Designing a minibinder for an Ecp2 domain protein

The target is an Ecp2 effector domain-containing protein from the fungus Zasmidium cellare ATCC 36951. Its site combines a greasy N-terminal helix with loops bearing aromatic, polar and charged side chains. The binder is a helical protein of 83 residues.

Target sequence: MQTFVTILSLLLLFSTTGFAHPAPNALASPDDVPLERRDNVRCYHGGYATTRAKLTKAIDDFCDKVHSDGGLRKNKAVEKSFSLGNSAETIISVKPKQCSAIDKDLQCKITLRQAVDECNTDSANFKQGGTVDTGCAKWRVDPNL

Starting binder: DFEDLSPEEFEKYKKEFIKELEKPEKKLLKKFNLSKEQVKDLKLIFKVSKEQIKNANPEIMEAVIDKINVALYLLYKVLKEQQ

Predicted starting complex, target first:
Amino acid sequence: MQTFVTILSLLLLFSTTGFAHPAPNALASPDDVPLERRDNVRCYHGGYATTRAKLTKAIDDFCDKVHSDGGLRKNKAVEKSFSLGNSAETIISVKPKQCSAIDKDLQCKITLRQAVDECNTDSANFKQGGTVDTGCAKWRVDPNL
Amino acid sequence: DFEDLSPEEFEKYKKEFIKELEKPEKKLLKKFNLSKEQVKDLKLIFKVSKEQIKNANPEIMEAVIDKINVALYLLYKVLKEQQ
């Protein structure tokens, strides 16, 4: 179905874009199968994009909450959603694995920033997120509309 | 916050953002088998997006960015669905 006219109309709306409701009804989950690999980082290429600034704020809030809750625990996943505006949100998660020692120096903010900064590397405004596998945990930043 | 930027910093940000749009445009044109009419419409969407960036002031810039990202996501979804 051809909806280019609808997309163009959304862009041409005069007022501020308080509208987060585009004419197409189905805000499908992104086709976010990673298309590119770097060592331990896999990048999303089909999902919603947002700014680095919004994602790094969400990362910091996520990591501060994890720290205030006593840190990561073996085999206990933590997942939270953070608003990006316009009905968009980012999912941030960590899934600790079966490791014999929990890394006390687990660098939540640095690791999650890899999912942002090592993906879409030529853009600050079109960050789609990704996953980082550190061996003892899998970390995820996934902006969605 | 864009309102905290000097006028020179804000104009630099606009120019960088306009340049950043070239990559998603090229990726969509390469990834999908588009008709001539679809190529024309896609290029128009990107042209309009660049004009909105050029005409934005700091007060509306965040809304302009969000609008463009919504449009790009919807564009990708529509093209993906037609494959």

Structures and outcomes alike are computed rather than measured, and each reported shift in binding is a structure prediction model's judgment of the interface. Every step changes the working design, the best binder so far, and is compared with it.

What does E20F+K23L+K67R+N69D do to the starting binder? Glu20 hydrogen-bonds to the target's Ser123–Asn125 loop, Lys23 pairs with target Asp122, and Lys67 and Asn69 bond to the target's backbone. The modelled interaction gets weaker, and the changes are dropped. No reliable pose emerges. Losing polar partners along the loop is a plausible cause, but no single change can be blamed.

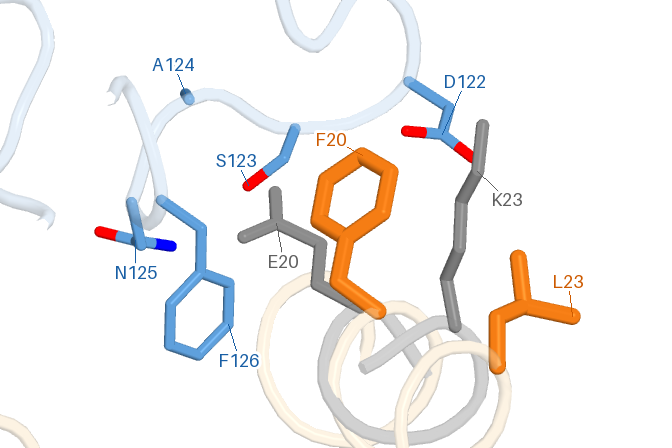
E20F and K23L laid onto the earlier pose near target Asp122 to Phe126, with old side chains gray, new ones orange and target residues blue. In every panel, a dashed line is a polar contact in that particular model; the text follows the consensus of the predictions, so the two can differ.

How does the charge reversal E37K fare? Glu37, in the binder's second helix, has no steady contact with the target. Predicted binding is about the same, so glutamate stays. Lysine finds no partner either, which probably explains why the charge matters so little.

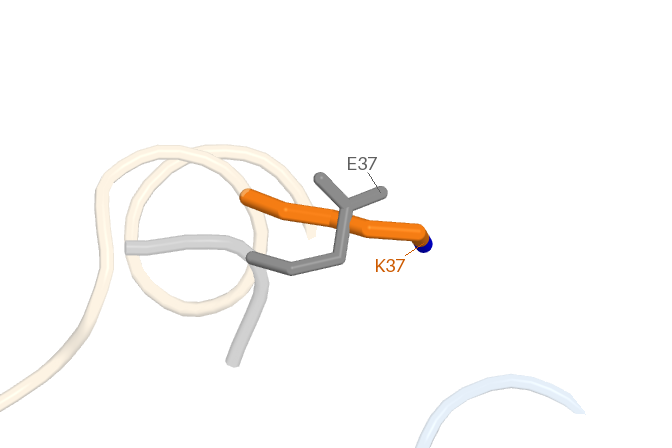
E37K, with no target residue close enough to draw.

What follows from Q52W? Gln52, further along that helix, hydrogen-bonds to the backbone of target Leu11. The variant is predicted to bind more weakly and is set aside. The model cannot place it with confidence, perhaps because the bulky indole fits poorly beside the target's helix.

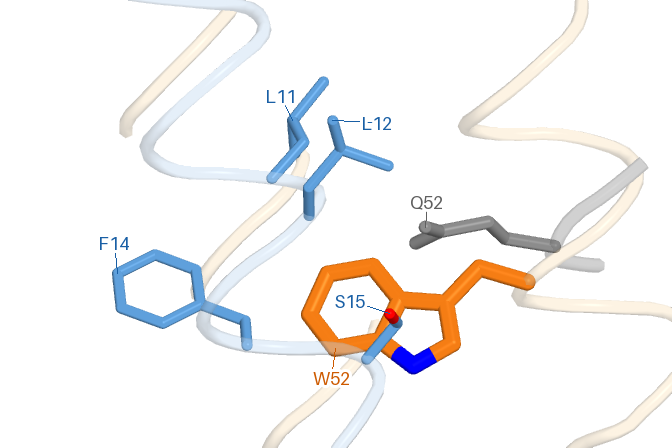
Q52W near target Leu11, Leu12, Phe14 and Ser15.

Does L75I make a difference? Leu75, in the binder's third helix, rests against target Phe4 and Ile7. The modelled interaction is essentially unchanged, and leucine remains. Isoleucine reaches the same residues, suggesting that this greasy patch accepts either shape.

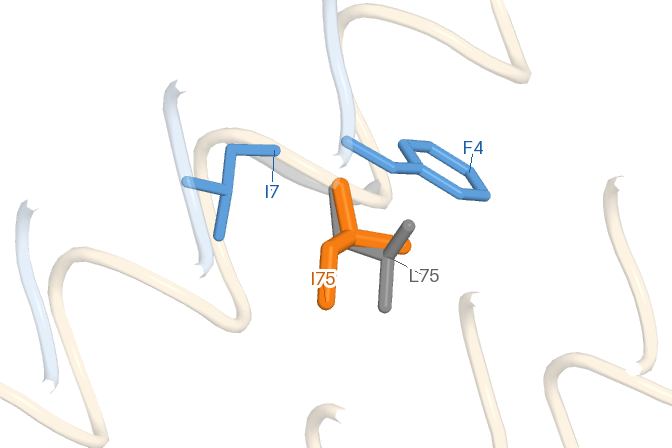
L75I beside target Phe4 and Ile7.

What happens with N69H? Asn69, also in the third helix, lies against target Tyr48, Ala49 and Phe126 and bonds to the backbone of target Asn125. The modelled interaction gets much stronger, and this becomes the working design. Histidine keeps all those contacts and adds target Thr50. Its flat, polar ring seems to fill the space between the two loops better while still supplying the hydrogen bond.

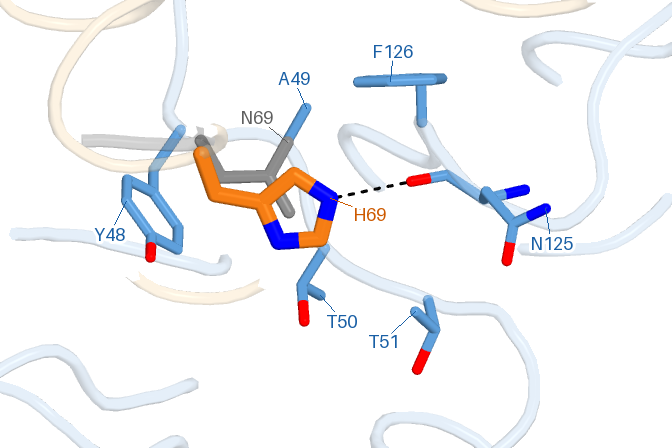
N69H among target Tyr48 to Thr51, Asn125 and Phe126.

Where does H69M+L72V lead? His69 bridges those loops, and binder Leu72 leans on target Phe126. Predicted binding weakens, so neither change is kept. Methionine still reaches both loops but loses target Ala49 and the backbone bond, while the shorter valine loses steady contact with the target. Either loss could contribute.

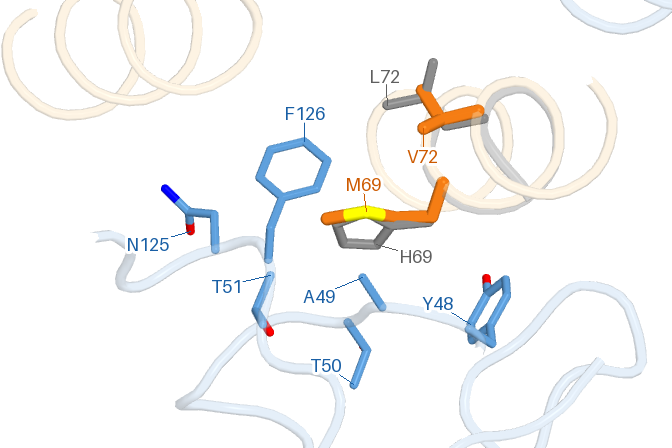
H69M and L72V near target Tyr48 to Thr51, Asn125 and Phe126.

What is the effect of L21K+Q38L? Leu21, in the binder's first helix, sits against target Phe126, while Gln38 only grazes target Phe4. The variant is predicted to bind far more weakly and is discarded. With no trustworthy pose, the reason is a guess, but a charge in place of a hydrophobic contact with an aromatic ring is the likelier culprit.

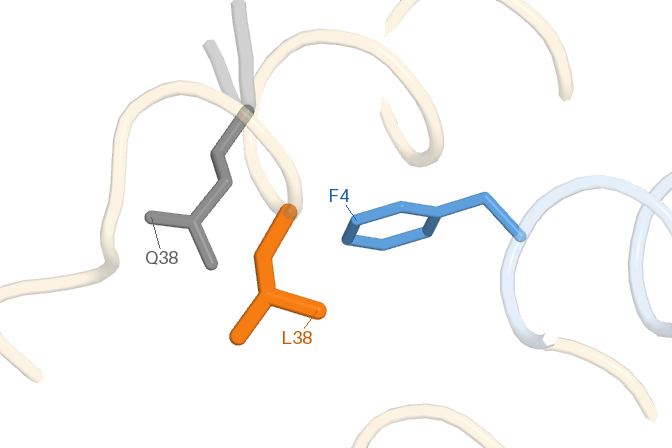
Q38L laid onto the earlier pose near target Phe4.

How does the binder respond to Y13F+Y76K? Tyr13 hydrogen-bonds to target Asn125, and Tyr76 bonds to target Asp31 and lies over target Gly46. The modelled interaction gets much weaker, and both tyrosines stay. The pose shifts, with phenylalanine only brushing target Asn125 and lysine holding no steady contact. The missing hydroxyl at 13 and the lost packing at 76 may both matter.

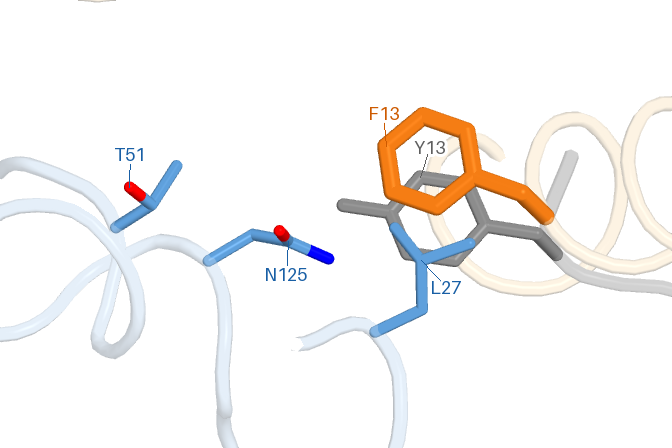
Y13F near target Leu27, Thr51 and Asn125.

What comes of E20D+Q38T+K67N+H69F? Glu20 and His69 both bond to the target's loop around Asn125, Lys67 bonds to the backbone of target Leu13, and Gln38 skims target Phe4. Predicted binding falls sharply, and the set is rejected. The binder moves, none of the new residues holds a steady contact, and binder Tyr13 and Lys23 lose their partners. Aspartate may be too short for the loop and phenylalanine cannot hydrogen-bond, though the effects are not separable.

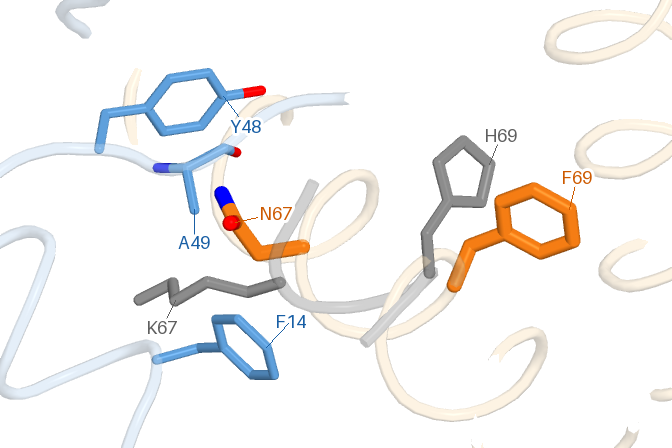
H69F and K67N near target Phe14, Tyr48 and Ala49, with the old binder laid onto the new pose.

What about Q52N+D66N? Gln52 bonds to the backbone of target Leu11, and Asp66, in the third helix, forms a salt bridge with target Lys54. The variant is predicted to bind much more weakly and is not kept. Its placement is uncertain. Neutralizing the partner of the target's lysine could be responsible, though the shorter reach at 52 may contribute.

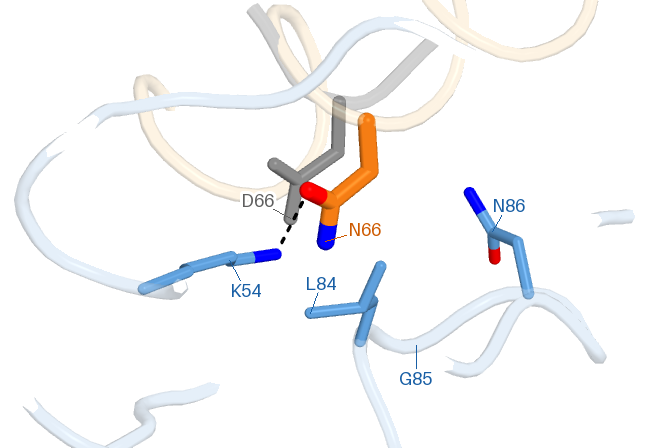
D66N near target Lys54 and Leu84 to Asn86.

How does L72V+Y76M turn out? Leu72 contacts target Phe126, and Tyr76 contacts target Asp31 and Gly46. The modelled interaction gets stronger, and both changes enter the working design. Valine only grazes target Phe126, and methionine keeps the Gly46 contact without the bond to Asp31. The contacts do not readily explain the gain. They do suggest that this bond is dispensable, and that methionine was the larger problem in H69M+L72V.

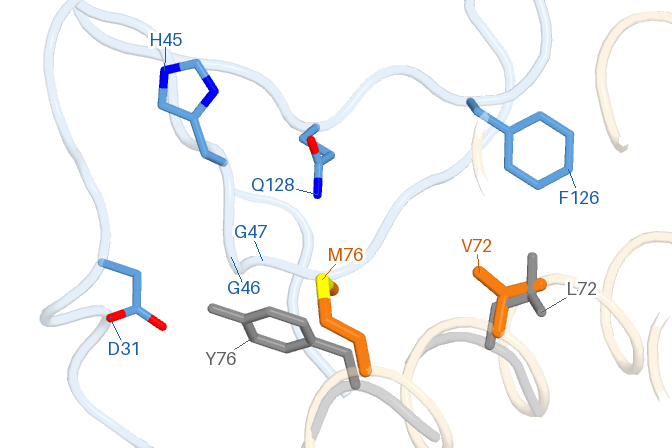
Y76M and L72V near target Asp31, His45 to Gly47, Phe126 and Gln128.

What does Q52L+K67N+V78Y+K80E bring? Gln52 and Lys67 bond to the backbone of target Leu11, Val78 touches target Thr3, and Lys80 has no steady partner. This variant is predicted to bind more tightly, and all four changes are carried forward. Asn67 hydrogen-bonds to target Asn86, which binder Val70 now also touches. Leu52 brushes target Leu12, while Tyr78 and Glu80 make no steady contact. The new link to target Asn86 may help, but no change is tested alone.

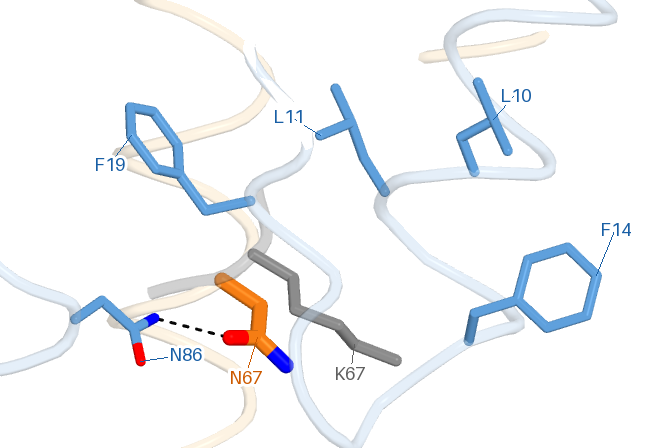
K67N near target Leu10, Leu11, Phe14, Phe19 and Asn86.

What results from L21I+D66T+L74A+E81Q? Leu21 meets target Phe126, Asp66 pairs with target Lys54, Leu74 meets target Leu145, and Glu81 has no steady contact. The modelled interaction weakens, and the working design stands. Isoleucine retains its contact, but threonine offers target Lys54 only a hydrogen bond, and alanine touches target Ile7 instead of Leu145. Binder Val70 also loses target Asn86. As with D66N, the missing salt bridge is a suspect.

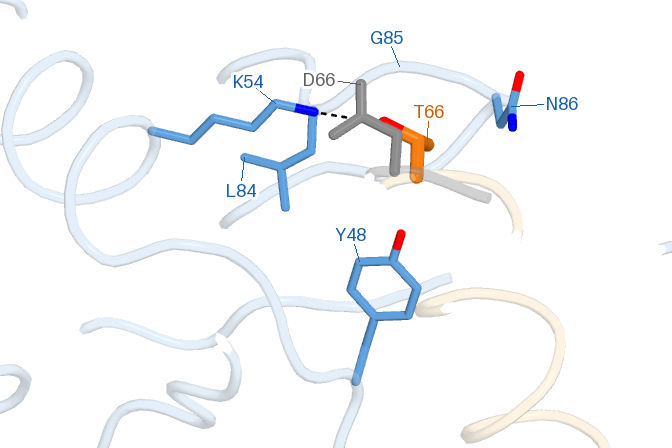
D66T near target Tyr48, Lys54 and Leu84 to Asn86.

Does F17Y+Q38I+D41I+V70M alter the picture? Phe17 lies on target Asn125 and Phe126, Gln38 has no steady contact, Asp41 touches target Phe4, and Val70 meets target Tyr48, Asn86 and Leu145. Predicted binding holds about level, and the changes are not adopted. Although the pose shifts, tyrosine and methionine keep their predecessors' partners, which may explain the tolerance. Neither isoleucine engages the target steadily.

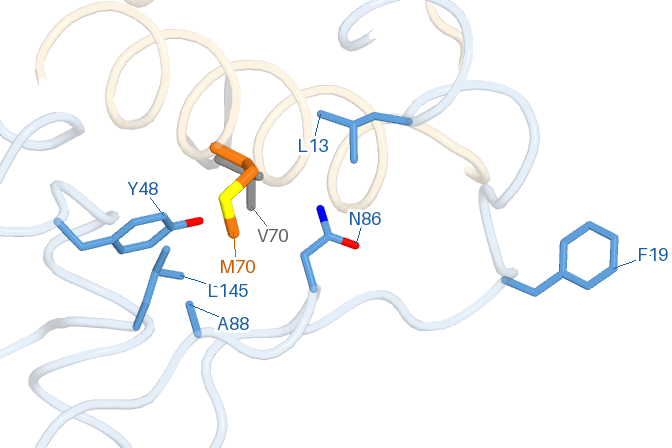
V70M among target Leu13, Phe19, Tyr48, Asn86, Ala88 and Leu145.

What does H69L do by itself? His69 contacts target Tyr48, Ala49, Thr50 and Phe126 and bonds to the backbone of target Asn125. The variant is predicted to bind more weakly, so histidine stays. Like methionine, leucine loses target Ala49 and the hydrogen bond. Hydrophobic bulk alone appears insufficient here.

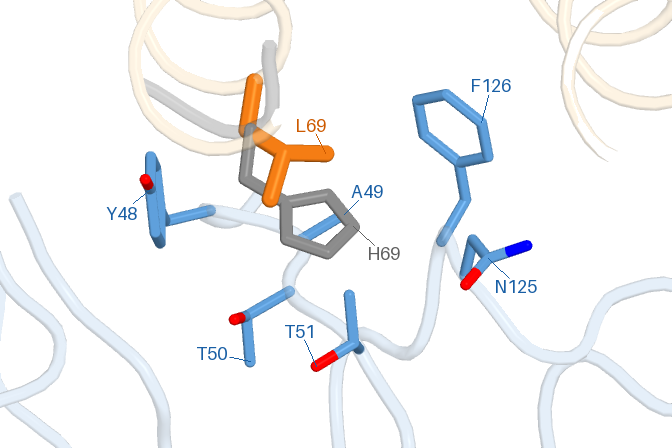
H69L among target Tyr48 to Thr51, Asn125 and Phe126.

How does L52T+L79F compare? Leu52 lightly touches target Leu12, and Leu79 has no steady contact. The modelled interaction is much the same, and both leucines remain. Threonine skims target Leu12, Ser15 and Thr16, and phenylalanine finds no partner. The pose shifts, and the binder's second helix trades target Phe4 and Leu8 for Val5 and Leu13, apparently an even exchange.

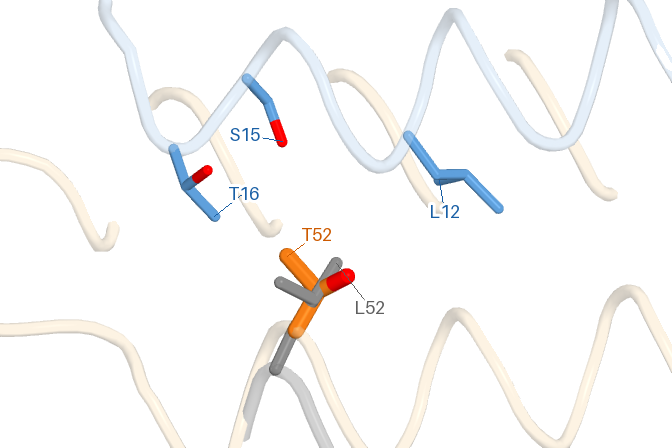
L52T near target Leu12, Ser15 and Thr16.

What happens with D41E+L75E? Asp41 touches target Phe4, while Leu75 by now has no steady contact. Predicted binding is about unchanged, and the pair is left out. In a shifted pose, Glu41 meets target Thr3 and Glu75 grazes target Gln2 and Thr6. The target's N-terminal helix seems able to settle against the binder in several ways.

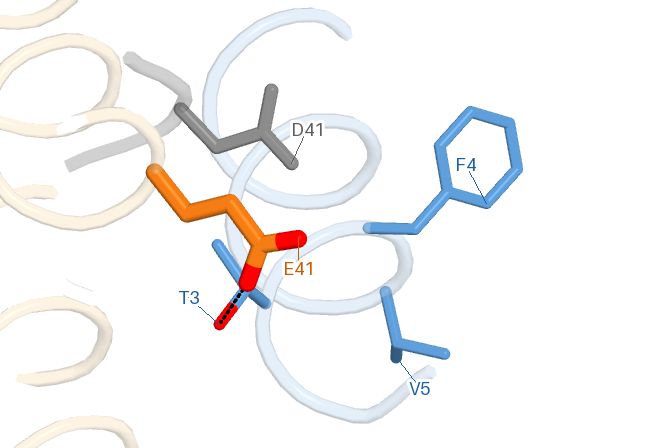
D41E near target Thr3, Phe4 and Val5.

The best design overall carries Q52L+K67N+N69H+L72V+Y76M+V78Y+K80E. It has a confidently modelled interface and is predicted to bind far more tightly than the starting binder.

Final binder: DFEDLSPEEFEKYKKEFIKELEKPEKKLLKKFNLSKEQVKDLKLIFKVSKELIKNANPEIMEAVIDNIHVAVYLLMKYLEEQQ

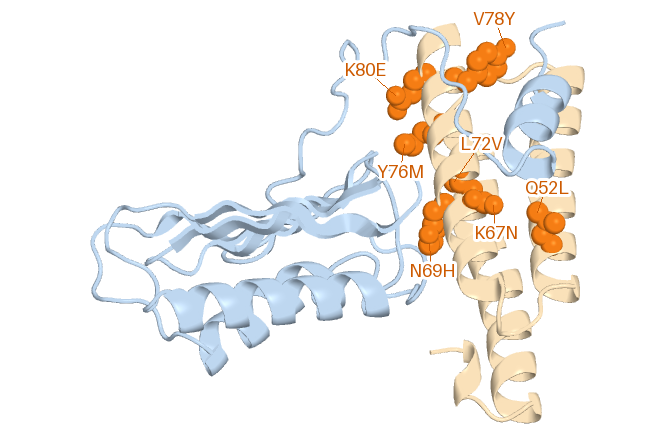
The final complex, with the target pale blue, the binder pale orange and side chains that differ from the start as orange spheres.

The predictions favor a binder that grips the target's loops around Tyr48 and Phe126. The clearest preference is histidine at binder position 69, where it both fills space and bonds to the backbone of target Asn125. Around it, the best design uses Tyr13 and Glu20 for hydrogen bonds, Phe17 and Leu21 to cover target Phe126, and Lys23 to pair with target Asp122. On less direct evidence, the predictions also favor an acid at 66 facing target Lys54, asparagine at 67 facing target Asn86, and nonpolar side chains at 70, 74 and 76. Contacts with the target's N-terminal helix look more forgiving, although tryptophan at 52 is disfavored. The other things to avoid are a purely hydrophobic residue at 69 and, judging only from combined changes, a charge at 21 or the loss of the polar groups at 13, 20, 23 and 66.